# An antibody Fv against a Halomicrobium universal stress protein

The starting design was an antibody Fv set against a UspA-family nucleotide-binding protein from Halomicrobium. All structures and binding effects here are model predictions, and experiments might show something different.

Target sequence: MYETILVPTDGSDHADRAFDNAVALADRADSSLALLHVVDTGTIGEPALSTTELVVGQREDDGTALLKRLAQRARDRGISTQLHNCHGEPSREIRSYADEIEADLVVMGYQGRDHDRTLGTVTTQVVKACERPVLLV

Starting design: VH: QVQLQESGPGLVKPSETLSLTCTVSGGSISGYLWSWIRQPPGKGLEWIGYIFFSGITNYNPSLKSRVTISVDTSKKQFSLKLSSVTAADTAVYYCARNEVPAIVPGFDIWGQGTMVTVSS VL: QSALTQPASVSGSPGQSITISCTGTSSDVGGDFIVSWYQQHPGKAPKFMIYDDDKRPSGVSNRFSGSKSGNTASLTISGLQAEDEADYYCSSFAADIPYAFGGGTKLTVL

In silico complex, binder last:
């Protein structure tokens, strides 16, 4: 049975689907959720240190707000959460955090052809490299 | 040893609902994805969808509007309902298992298959 | 309308090596799929042969090997034997279909 379920999110529709499914699973399995947001530093552009720090800081603040909204939705269903917001390369950060918290399951969405395929690439990389179970929804 | 067995009517009338059950024996239903896959006569394999023991489902977009997969964990069964069938739905229907560690991705255990004919 | 393209048929003589290709439609996502392979004898259910592009399940002969380069995966069968005559399917996580199958390849052993 799963104790800790990791749910990476970037706020996309696919990530929302993954979150909703993870909540339903956690409710049934009496699990807790670890909610992770990664600011993708590969999309920030030029490396001017002070400018980069400001952009990363703003995106991390936005990510924290997202995670708090999702945590409230899980809390409304009686599900315990822990939140983590970081920056870096998303697939690497997801794998590293999954190992750090000893996640029993990672729940991620896959991408459709009609939408930006960024999460689909990250999802593929996680599935290929993560040693923990990954449920794709 | 885990074994899968499909059951259900072999003949279904057009516009009606095809209904199949897969019974899992010799193992746990938890921790795996349970899929339905079909193969029209002389044709290739088509994935229909899966269900996780929690009730989480995912369906082939081409069939999604007509497909319902459900699970009864106490009976170790999962089922397929395909509504509004036509002759194009005539196929051998398989149930199959996937592991949910990504360590062994793919359909590692299959039922023997059951032929369903859609005919007047 | 499969996202994965396989040749309809291949043939070889006993003892030869043959390769079956599986090409993804990669205009959106180059190399972003994980491939498994299945063998199906007539009237039988498919058998799990290769997973995670190049790994063999327990009990599968080392005559079967998988590889992938770019958007093309390959199943190679060395030392071809009569019992290898069957249909072969690739399957992958496609970008919008979790478990897409290729159209299948009929292997004939001459």
């Amino acid at each position: 049975m799963y104790e800790t379920i990791l749910v990476p999110t970037d706020g996309s529709d696919h990530a929302d689907r993954a979150f909703d499914n993870a909540v339903a699973l956690a409710d049934r399995a009496d699990s807790s959720l670890a909610l992770l947001h990664v600011v993708d530093t590969g999309t920030i552009g030029e490396p001017a240190l002070s400018t980069t720090e400001l952009v990363v800081g703003q995106r991390e603040d936005d990510g924290t707000a997202l995670l708090k909204r999702l945590a409230q939705r899980a809390r409304d269903r009686g599900i315990s959460t822990q939140l983590h917001n970081c920056h870096g390369e998303p697939s690497r950060e997801i794998r590293s955090y999954a190992d750090e918290i000893e996640a029993d399951l990672v729940v991620m969405g896959y991408q459709g052809r009609d939408h930006d395929r960024t999460l689909g690439t990250v999802t593929t990389q996680v599935v290929k490299a993560c040693e923990r179970p990954v449920l794709l929804v | 040893q885990v074994q899968l067995q499909e059951s259900g009517p072999g003949l279904v009338k057009p516009s009606e609902t095809l209904s199949l059950t897969c019974t899992v024996s010799g193992g746990s239903i938890s921790g795996y994805l349970w899929s339905w896959i079909r193969q029209p006569p002389g044709k290739g394999l088509e994935w229909i969808g899966y269900i996780f023991f929690s009730g989480i489902t995912n369906y082939n977009p081409s069939l999604k509007s007509r497909v319902t997969i459900s699970v009864d964990t106490s009976k170790k069964q999962f089922s397929l309902k395909l509504s509004s069938v036509t002759a194009a739905d005539t196929a051998v229907y398989y149930c199959a298992r996937n592991e949910v560690p990504a360590i062994v991705p793919g359909f590692d255990i299959w039922g023997q298959g059951t032929m369903v004919t859609v005919s007047s | 309308q499969s996202a994965l393209t396989q040749p309809a048929s291949v043939s070889g003589s006993p003892g030869q090596s043959i390769t079956i290709s599986c090409t993804g439609t990669s205009s959106d996502v180059g190399g972003d799929f994980i491939v498994s392979w299945y063998q199906q004898h007539p009237g039988k259910a498919p058998k799990f042969m290769i997973y995670d592009d190049d790994k063999r399940p327990s009990g599968v002969s080392n005559r079967f090997s998988g590889s992938k380069s770019g958007n093309t995966a390959s199943l190679t069968i060395s030392g071809l034997q009569a019992e290898d005559e069957a249909d072969y399917y690739c399957s992958s996580f496609a970008a919008d279909i979790p478990y897409a199958f290729g159209g299948g390849t009929k292997l004939t052993v001459l």

Numbering runs sequentially along each chain rather than following an antibody scheme. In CDR-H2, heavy F52 and F53 lay against target Y2 and L25, while heavy Y50 and N58 hydrogen-bonded to the target's L136 backbone and Y110, respectively. In CDR-H3, heavy P101 rested on target P133. Light D32 hydrogen-bonded to target T121, and light D28 and D53 formed salt bridges with target R113 and K128, respectively. This design was the initial lead, and each step was built on and compared with the current lead.

## The light-chain loops and the edge of CDR-H2

Step 1 combined light I34V in CDR-L1 with light D96G in CDR-L3. The isoleucine had leaned on target V127 and K128, and the aspartate had grazed target R113. The predicted effect was strongly negative, and the starting design stayed. No reliable pose emerged, so the contacts offered no explanation, though a shorter side chain and a floppier loop could each have contributed.

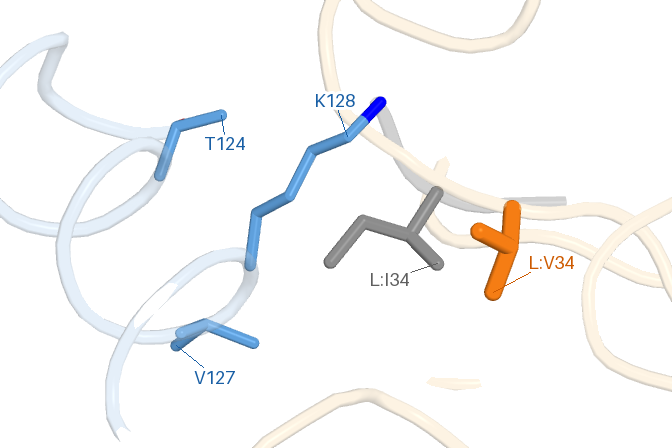
Light I34V is shown near target T124, V127 and K128, with the old side chain gray, the new one orange and target residues blue. Each close-up shows one of several predicted models, with close polar atoms joined by dashes; the text goes by what most predictions agree on, which may be fewer bonds.

Step 2 tried heavy S54E and light A95L. The serine had touched target L25 and bonded to target R28 through a backbone hydrogen bond, while the alanine had skimmed target Y110 to G112. Predicted binding was essentially unchanged, and the pair was not kept. Heavy E54 retained the bond and lay along target R28 without forming a salt bridge, and light L95 reached target Q111. These contacts apparently brought little net benefit.

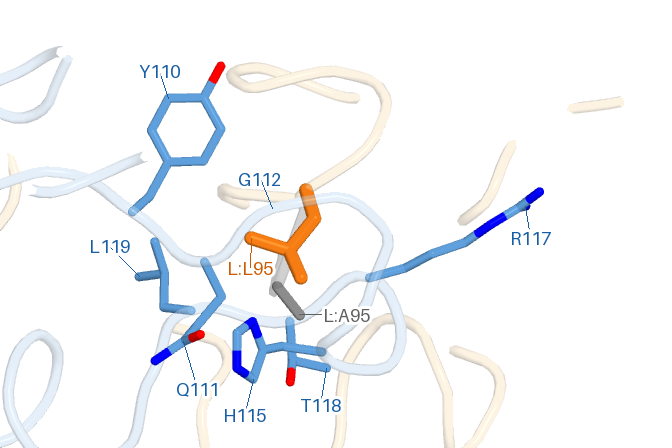
Light A95L is shown beside target Y110, Q111, G112 and R117.

## CDR-H3 and the target's C-terminal strand

Step 3 made heavy G55E in CDR-H2 and heavy V100L in CDR-H3. The glycine had only brushed target R28, and the valine had sat loosely over target L105 and P133 to L135. The pair was predicted to strengthen binding and became the current lead. Heavy E55 formed a salt bridge with target R28, and heavy L100 settled onto target P133. Better charge pairing, fuller hydrophobic contact or both probably outweighed the contacts lost elsewhere, including the heavy S54 hydrogen bond.

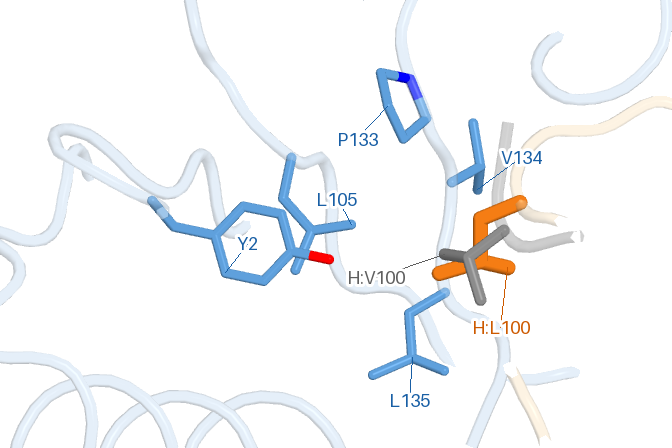
Heavy V100L is shown with target L105, P133, V134 and L135.

Step 4 introduced heavy L33Q in CDR-H1 and heavy P101W. Both old residues had only faint contacts by then, the leucine with target L135 and the proline with target E131 to V134. The variant was inferior by the score and was dropped. Heavy Q33 remained marginal, but heavy W101 covered target V127, V134 and L136 and made a backbone hydrogen bond with V134. The added contacts did not explain the decline; losing proline's rigidity or placing an amide near a hydrophobic patch may have cost more.

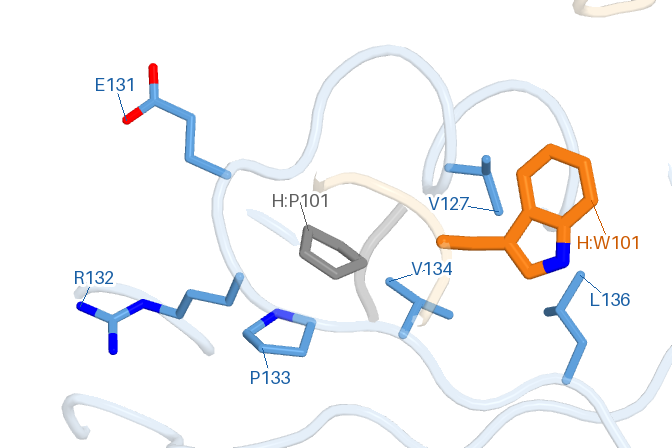
Heavy P101W is shown with target V127, P133, V134 and L136.

## Aromatic contacts around CDR-H2 and CDR-L3

In step 5, heavy F52Y accompanied light P98W. The phenylalanine had nestled among target Y2, L25 and L135, and the proline had rested against target Y110. Together they were predicted to weaken binding greatly, and neither was retained. The complex could not be placed with confidence. A buried hydroxyl or an oversized ring replacing proline were possible, untested causes.

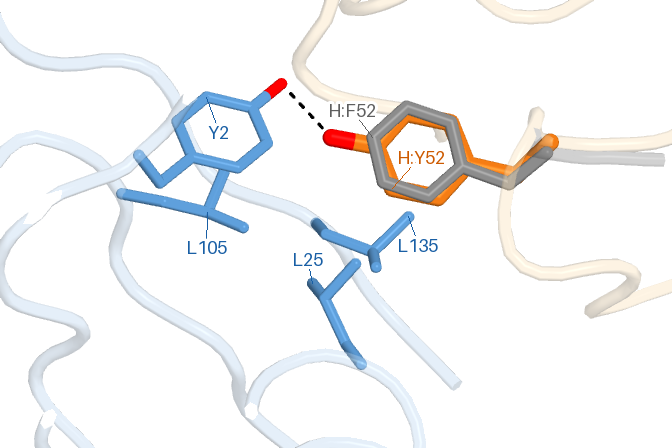
Heavy F52Y is shown among target Y2, L25, L105 and L135.

Step 6 paired light I34Q with light F93W, replacing residues that had contacted target K128 and target Y110, T118 and L119, respectively. The predicted effect was negative, leaving the current lead in place. Light Q34 hardly reached target K128, and light W93 held only target Y110. The larger ring seemed to fit this loop less well, although the glutamine could equally have been responsible.

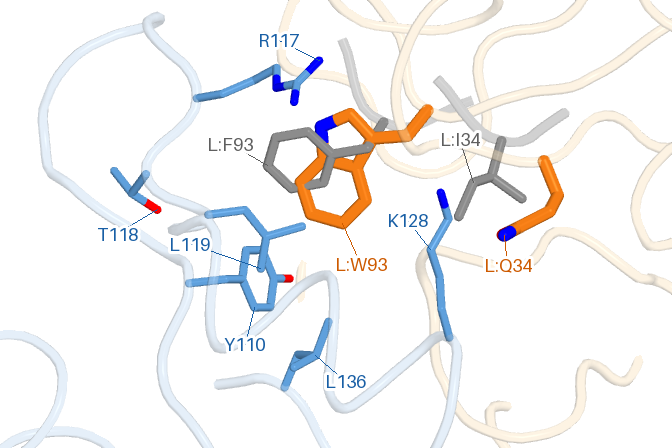
Light F93W and I34Q are shown with target Y110, T118, L119 and K128.

## CDR-H2 and the helix carrying target L25

Step 7 brought in heavy I56L and heavy N98G. The isoleucine had touched target N21, while the asparagine, in CDR-H3, had no lasting contact with the target. This design was superior by the score and took over as the current lead. Heavy L56 kept target N21 and also reached target L135 and V137, perhaps because leucine branches farther from the backbone. Heavy G98 made no stable contact, but could have helped through loop shape.

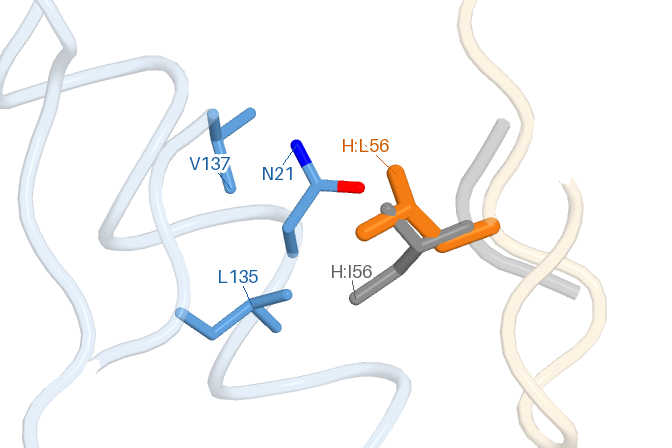
Heavy I56L is shown with target N21, L135 and V137.

Step 8 tested heavy F53W with light P98N. The phenylalanine had lain against target Y2 and L25, with a backbone hydrogen bond to target R28, and the proline had met target Y110. Predicted binding weakened sharply, so both were discarded. With no trustworthy pose, the cause stayed unclear. Both replacements of light P98 had accompanied large declines, which hinted that the proline mattered, but neither was tested alone.

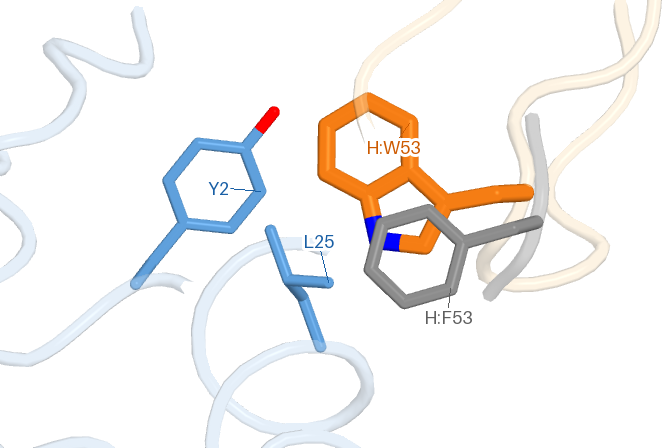
Heavy F53W is overlaid on the earlier design's pose, beside target Y2 and L25.

Step 9 combined heavy F53E with heavy P105L. The phenylalanine still contacted target Y2, L25 and R28, and the CDR-H3 proline had no persistent partner on the target. The predicted effect was positive, and both substitutions entered the current lead. Heavy E53 preserved those contacts and added a hydrogen bond to target Y2, suggesting that this site could use a slim side chain with a polar tip. Heavy L105 stayed off the target, though it may have reshaped its loop, since heavy I103 now met target Y110. Heavy L56 shifted from target L135 to L25.

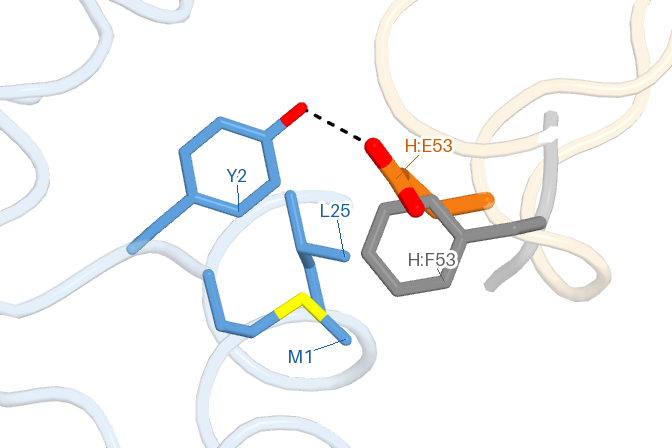
Heavy F53E is shown with target M1, Y2 and L25.

## CDR-L1 and the surface from target R117 to K128

Step 10 made heavy S54R and light I34L. The serine had been just within reach of target R28, and the isoleucine had spanned target T124 and K128. The variant was far inferior by the score and was set aside. Heavy R54 put a positive charge beside target R28, a likely repulsion, and light L34 kept only target K128. Also lost were the light D32 hydrogen bond to target T121 and the salt bridge light D28 had by then formed with target R117.

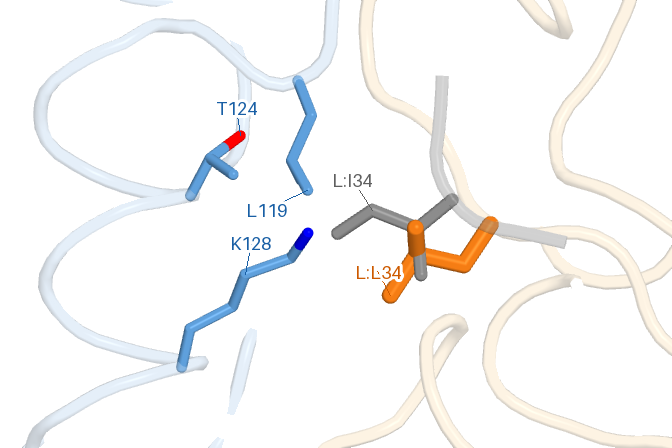
Light I34L is shown with target L119, T124 and K128.

Step 11 tried heavy I103L and light A95R. The isoleucine had rested on target Y110, and the alanine had shared a backbone-to-backbone hydrogen bond with target R117. These substitutions were predicted to weaken binding and were not carried forward. Heavy L103 moved to target L119 and L136, while light R95 scarcely touched target R117. The light D28 salt bridge and light D32 hydrogen bond disappeared again, possibly because an arginine was unwelcome so near the target's own.

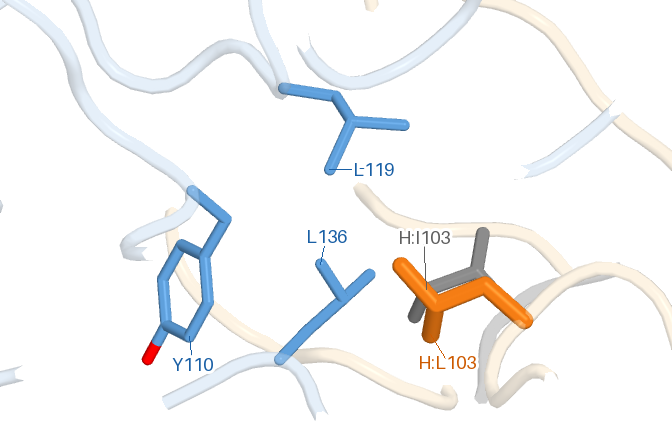
Heavy I103L is shown with target Y110, L119 and L136.

Step 12 joined heavy V104Q with light D32Y. The valine had contacted target V127, while the aspartate had hydrogen-bonded to target T121 and touched T124. A large negative effect was predicted, and the current lead stood. Heavy Q104 lost its hold on the target, and light Y32 made a backbone hydrogen bond with target T124 instead. The salt bridges from light D28 to target R117 and light D52 to target K128 broke, suggesting a wider disturbance.

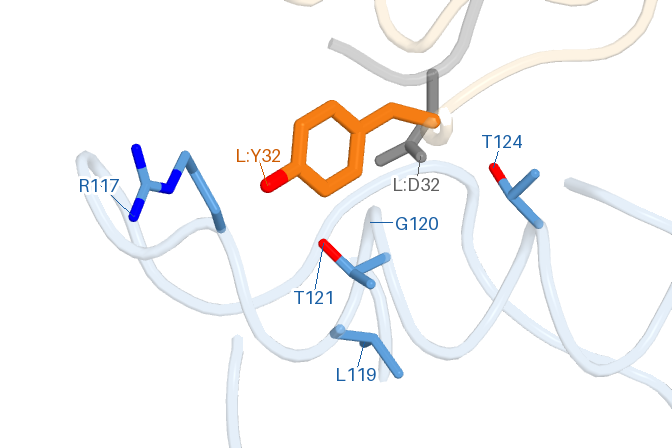
Light D32Y is shown with target R117, L119, T121 and T124.

Step 13 combined heavy L56F with light D28N. The leucine had lain on target N21 and L25, and the aspartate had paired with target R117. By the score, the result was markedly inferior, and it was not adopted. Heavy F56 traded target N21 for A24, which heavy E55 no longer touched, and neutral light N28 lost its partner. Ring bulk and the missing charge were both plausible causes.

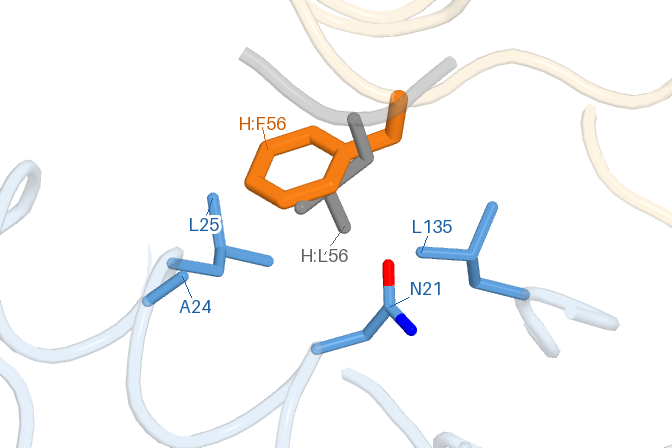
Heavy L56F is shown with target N21, A24, L25 and L135.

Step 14 paired heavy P101F with light D32Y. The proline now rested on target V127, and the aspartate on target T121 and T124. The pair was predicted to weaken binding severely and was left out. Heavy F101 found no stable contact, and light Y32 lay against target T118 and T121 without the hydrogen bond. As in step 12, the light D28 salt bridge vanished, casting suspicion on the shared tyrosine without isolating it.

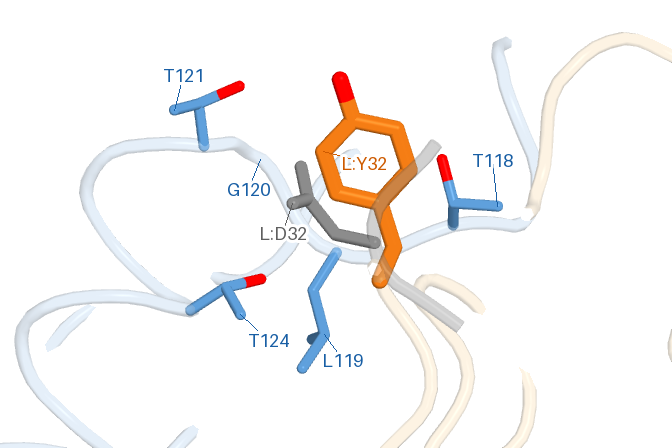
Light D32Y is shown with target T118, L119, T121 and T124.

## The whole interface

The best design came from step 9. It carried heavy F53E, G55E, I56L, N98G, V100L and P105L with an unchanged light chain. It was far superior to the start by the score, and its interface was predicted with confidence.

Final design: VH: QVQLQESGPGLVKPSETLSLTCTVSGGSISGYLWSWIRQPPGKGLEWIGYIFESELTNYNPSLKSRVTISVDTSKKQFSLKLSSVTAADTAVYYCARGELPAIVLGFDIWGQGTMVTVSS VL: QSALTQPASVSGSPGQSITISCTGTSSDVGGDFIVSWYQQHPGKAPKFMIYDDDKRPSGVSNRFSGSKSGNTASLTISGLQAEDEADYYCSSFAADIPYAFGGGTKLTVL

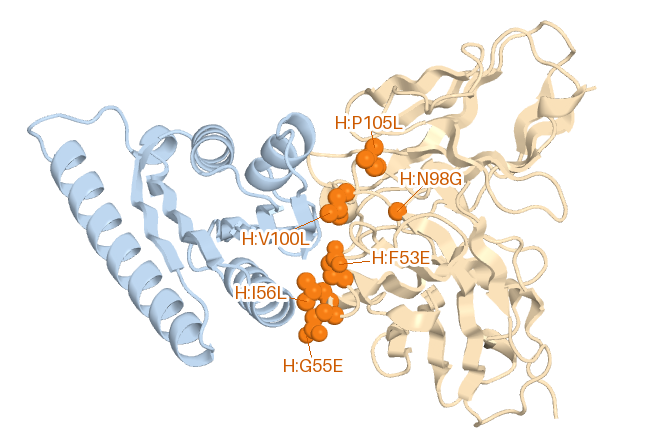
The final complex is shown with the target pale blue, the binder pale orange and side chains that differ from the start as orange spheres.

Because substitutions came in pairs, individual preferences remain inferences. The predictions favored a hydrophobic center: heavy F52 on target Y2 and L135, heavy L56 on target N21 and L25, heavy L100 on target P133 to L135, and compact heavy P101 and V104 on target V127. Target Y110 was held by hydrogen bonds from heavy Y50 and N58 and by nonpolar contacts from heavy I103 and light F93 and P98. Light I34 lay on target T124 and K128.

Around that center, the predictions favored acidic side chains: heavy E55 for target R28, light D28 for target R117 and light D52 for target K128, with heavy E53 and light D32 hydrogen-bonding to target Y2 and T121. They disfavored designs that put arginine near target R28 or R117, introduced larger aromatic rings at these contacts, replaced light I34 or P98, or removed the charge from light D28 or D32.